Mutating a nanobody against a bacterial low molecular weight phosphatase family protein

Target sequence: MHSSNSGGPSRRPPACRKPNQGAAMKSILFLCTGNYYRSRFAEYVYNDIALQRGIAARAISRGLALERGESNHGPMCPVALKRLQDLGIKVDGRVRDPRQVIETDFAGADKVIALDEHEHRPLIRERFPHWESRVSYWNIPDRNPDEHSDPLADIVKNIEVLFRL

Starting nanobody, numbered sequentially: QVQLQESGGGLVQAGGSLRLSCAASGTFSKNKFNGWYRQAPGKERELVAGIIDRGRTTYADSVKGRFTISRDNAKNTVYLQMNSLKPEDTAVYYCAVMVLDDDEDEPVFLYWGQGTQVTVSS

All structures and binding effects here are computed rather than measured, so they may be mistaken.

1. The first candidate makes R54S and R56K in CDR2. R54 hydrogen-bonds to the target's G88 backbone and rests against its K90, while R56 forms a salt bridge with target D48 and a hydrogen bond with Q52. The pair is expected to reduce affinity, so the starting design remains the baseline. No reliable pose emerges, and neither mutation can be blamed alone.

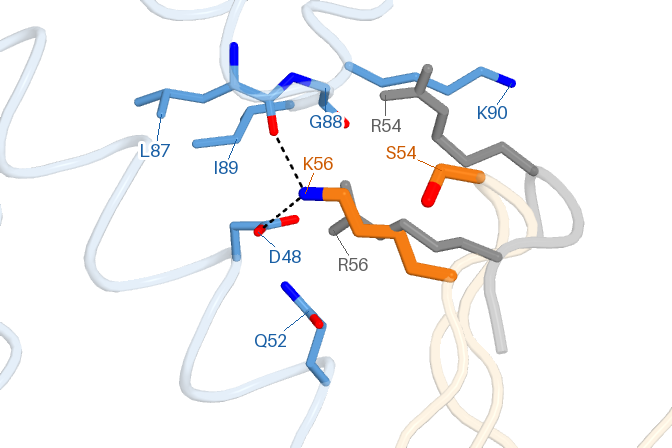
R54S and R56K near target D48, Q52, G88 and K90, with old side chains gray, new ones orange and target residues blue. Each close-up shows one of several predicted models, with close polar atoms joined by dashes; a bond that most other predictions lack is treated as absent in the text.

2. D101E and D103I are in CDR3, where D101 makes a backbone hydrogen bond to target R58 and D103 grazes the same arginine. This candidate underperforms in silico and is dropped. Its placement is uncertain, but a longer acid and a branched hydrophobe may disturb the loop's shape.

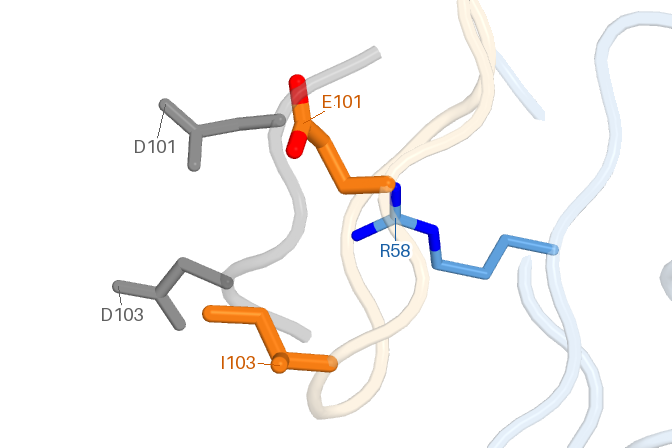
D101E and D103I overlaid on the baseline pose beside target R58.

3. D103L and P107L replace CDR3 residues that only brush target R58 and M25, respectively. The combination is computed to be unfavorable. No convincing complex forms, and such faint contacts explain little, though losing proline could loosen the loop.

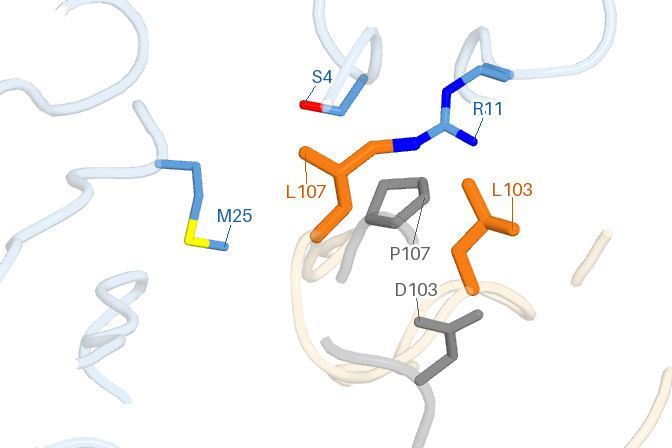
D103L and P107L with target S4, R11 and M25.

4. D53Y joins R54S in CDR2. D53 forms a salt bridge with target K90, and R54 touches target G88 and K90. The candidate outperforms in silico and becomes the baseline. In a shifted pose, Y53 lies against target L51, while S54 has no lasting contact. Covering an exposed leucine with an aromatic ring plausibly outweighs the lost polar contacts.

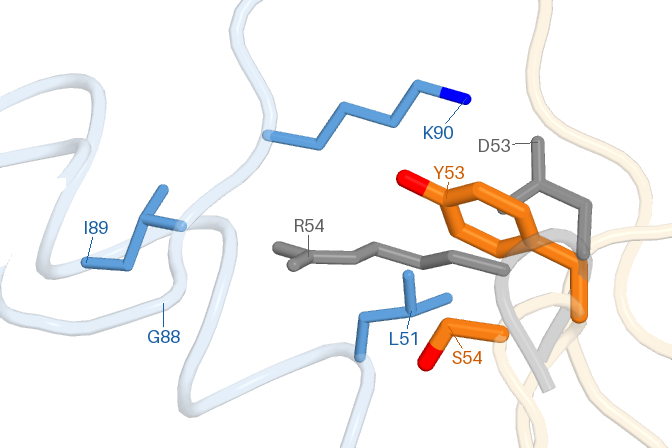
D53Y and R54S near target L51, G88, I89 and K90.

5. Next come F33M, R56K and D105P. F33 in CDR1 sits against target L51 and G54, R56 pairs with target D48 and touches Q52, and D105 in CDR3 skims target R62 and R99. Together they are expected to reduce affinity sharply, and the baseline stands. The pose is unresolved; flexible methionine may be a poor substitute for a flat ring.

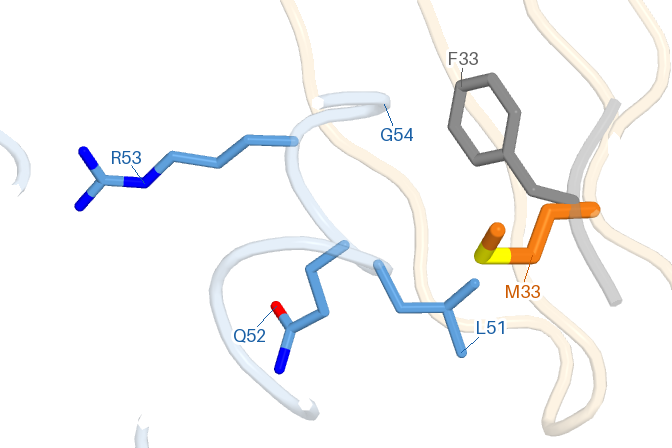
F33M overlaid on the baseline pose near target L51 through G54.

6. K30R accompanies F33M and R56K. K30 in CDR1 has no stable partner, F33 covers target L51 and G54, and R56 reaches target D48 and Q52. This set also underperforms badly in silico, with no dependable pose. Suspicion falls on the mutations shared with candidate 5, though neither is isolated.

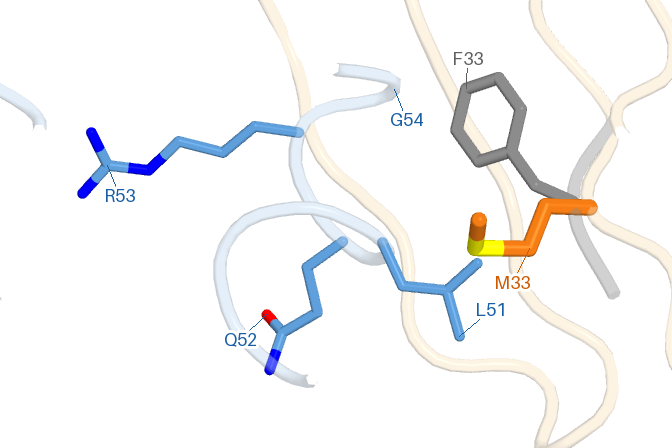
F33M superimposed on the baseline pose, with target L51, Q52, R53 and G54.

7. R56K is paired with F109Y. R56 holds the salt bridge to target D48, whereas F109 in CDR3 makes no consistent contact. The result is computed to be unfavorable and is discarded. Both swaps are conservative, and without a trustworthy pose the cause is unclear.

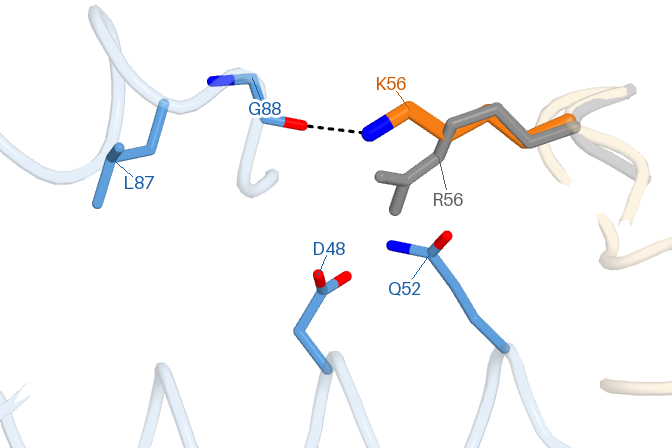
R56K beside target D48, Q52, L87 and G88.

8. This candidate carries R56E, P107A and L110W. R56 pairs with target D48, while in CDR3, P107 brushes target M25 and L110 brushes target G22 and A23. A large loss of affinity is expected. No pose is well supported, but glutamate would probably repel target D48, and tryptophan may crowd the neighboring loop.

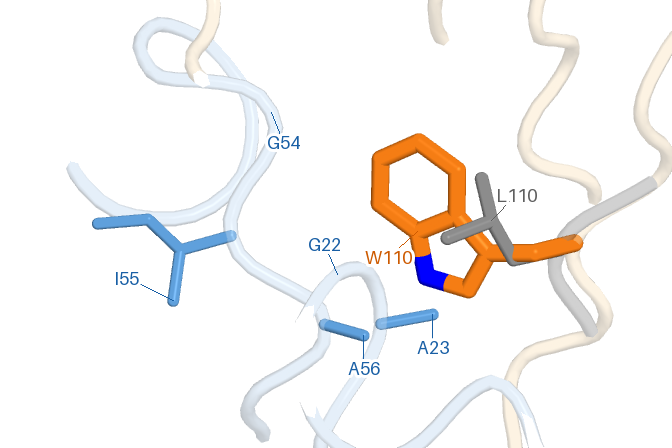
L110W overlaid on the baseline pose near target G22, A23 and G54 through A56.

9. F33D and P107Q replace the ring on target L51 and G54 and the proline grazing target M25. They are computed to be strongly unfavorable. The complex is poorly defined, possibly because pressing a charge against leucine costs both hydration and nonpolar contact.

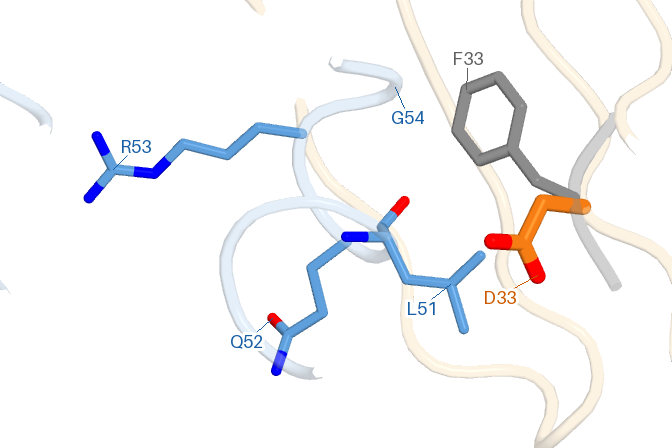
F33D placed on the baseline pose, facing target L51 through G54.

10. F33L, R56S and D103Y alter the contact with target L51 and G54, the salt bridge to target D48, and a residue whose backbone now hydrogen-bonds to target R58. The trio underperforms by a wide margin in silico, leaving the baseline unchanged. There is no firm pose to inspect, but serine cannot form the salt bridge, and leucine may cover less than phenylalanine.

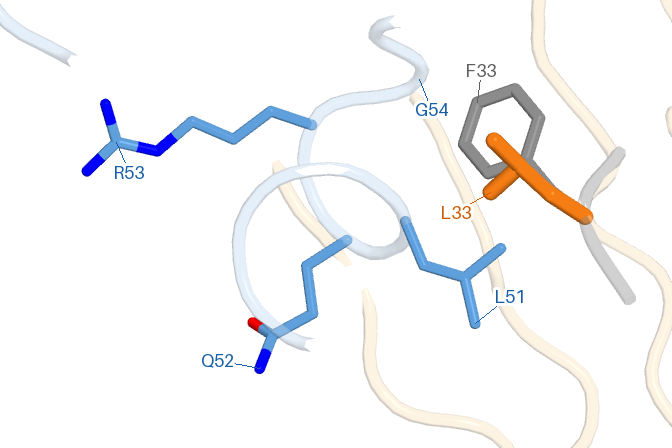
F33L overlaid on the baseline pose alongside target L51 through G54.

11. K30R, K32L and L110Q span CDR1 and CDR3. K30 lacks a regular partner, K32 leans on target L51, and L110 lightly touches target G22 and A23. The set is expected to enhance affinity and is carried forward. R30 forms a salt bridge with target D92, L32 offers target L51 a nonpolar partner, and Q110 pairs backbone to backbone with target A23. As the pose shifts, Y53 hydrogen-bonds to target K90's backbone, S54 touches that lysine, and V108 pairs with target M25's backbone. D101 and D103 lose their bonds to target R58, but E104 escapes the like charge of target E43. Any of these changes could contribute.

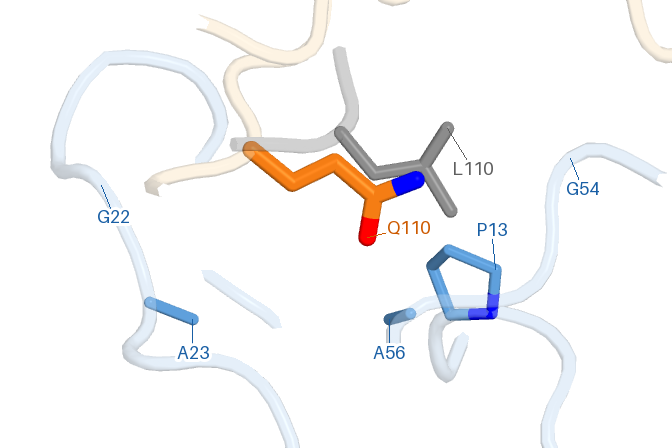
L110Q near target P13, G22, A23, G54 and A56.

12. I52Y changes a CDR2 residue nestled against target L51 and Q52, and Q110N shortens the residue whose backbone binds target A23. Affinity is expected to fall steeply, so both are dropped. No credible pose results; tyrosine may be too bulky against the target helix.

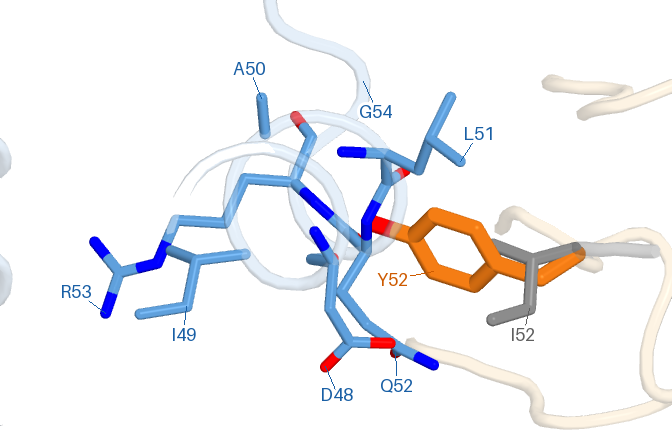
I52Y overlaid on the baseline pose beside target D48 through G54.

13. I52L comes with Y111F. I52 contacts target L51 and Q52, and Y111 in CDR3 lies along target Q21 and G22. The candidate performs about the same in silico, and the baseline is kept. In a shifted pose, L52 retains both partners, F111 loses steady contact, and binder T58 settles against target Q52. Leucine probably fits because it matches isoleucine's size and hydrophobicity.

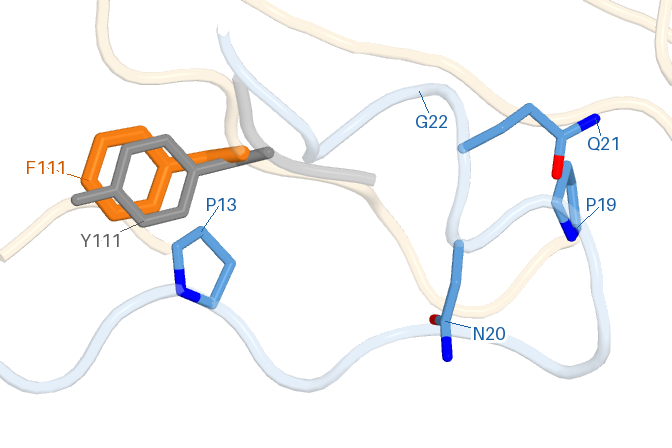
Y111F near target P13 and P19 through G22.

14. I52T and T58N are both in CDR2, where I52 meets target L51 and Q52, and T58 just reaches that glutamine. This pair is computed to be highly unfavorable, with no settled pose. Threonine may be too small and polar to cover the target's leucine.

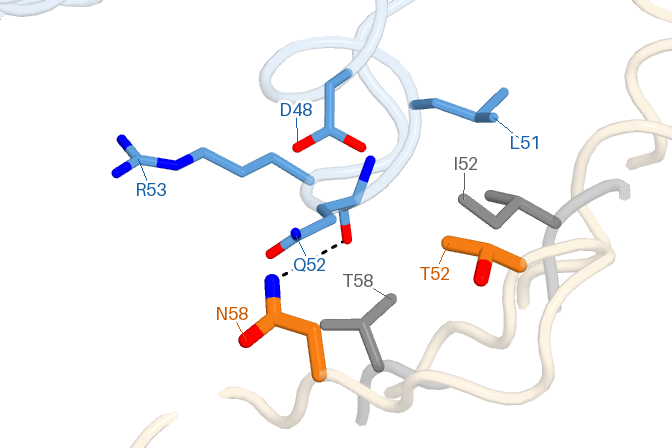
I52T and T58N near target D48, L51, Q52 and R53.

15. S54R restores the original arginine, alongside L100I and Y111Q. S54 touches target K90, L100 in CDR3 has no persistent contact, and Y111 rests on target Q21 and G22. The candidate underperforms heavily in silico and is rejected. Its pose is uncertain, but arginine might now crowd or repel target K90, and glutamine gives up a flat contact surface.

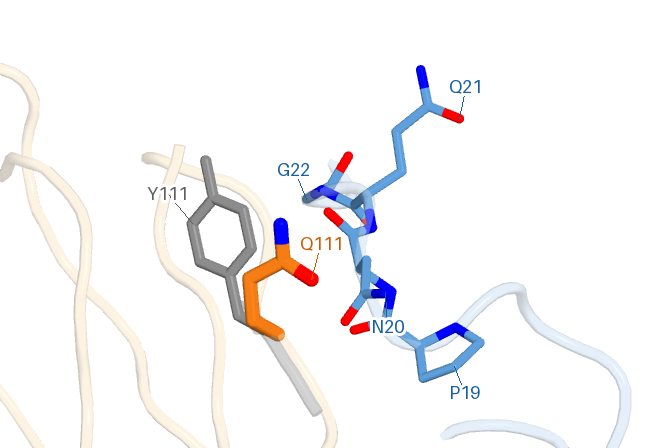
Y111Q overlaid on the baseline pose near target P19 through G22.

16. R56K is combined with T57I in CDR2. R56 pairs with target D48, touches Q52 and hydrogen-bonds to the G88 backbone, while T57 grazes target Q52. The pair is computed to be favorable and becomes the baseline. In a shifted pose, K56 keeps those interactions and also rests against target G88. I57 has no lasting contact, and Y111 leaves target Q21. The contacts hardly explain the gain. Since R56K also appeared in losing candidates, its effect may depend on the surrounding sequence.

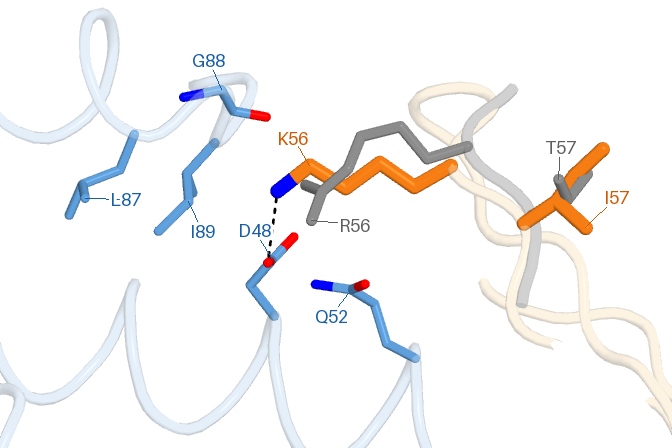
R56K and T57I near target D48, Q52, L87, G88 and I89.

Candidate 16 is the best overall, carrying K30R, K32L, D53Y, R54S, R56K, T57I and L110Q. It far outperforms the start in silico, although confidence in its predicted interface is only moderate.

Final sequence: QVQLQESGGGLVQAGGSLRLSCAASGTFSRNLFNGWYRQAPGKERELVAGIIYSGKITYADSVKGRFTISRDNAKNTVYLQMNSLKPEDTAVYYCAVMVLDDDEDEPVFQYWGQGTQVTVSS

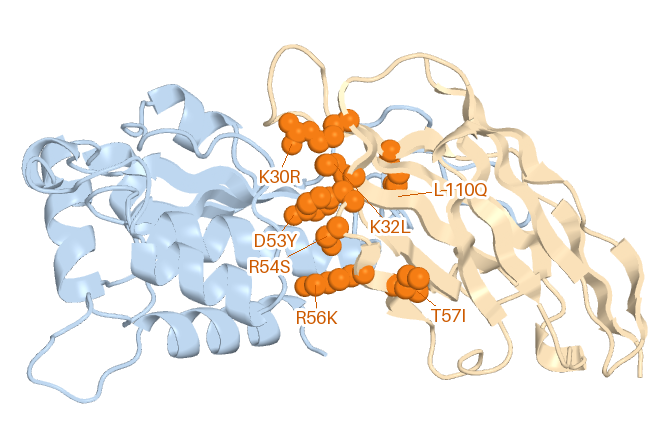
The final complex, with the target pale blue, the nanobody pale orange and mutated side chains as orange spheres.

The predictions favor nonpolar cover around target L51, supplied by binder L32, F33, Y53 and isoleucine or leucine at 52. They also favor positive side chains facing the target's acids: lysine or arginine at 56 for D48, and arginine at 30 for D92. A small serine at 54 fits beside target K90, and framework Y37 hydrogen-bonds to target G54's backbone. In CDR3, V108 and Q110 pair through their backbones with the target's G22 to M25 stretch, so loop shape probably matters, with aromatics at 109 and 111 lying alongside.

The predictions argue against replacing F33, putting a bulky or polar residue at 52, and removing or reversing the charge at 56. Every candidate that did so lost heavily, though each carried other mutations too.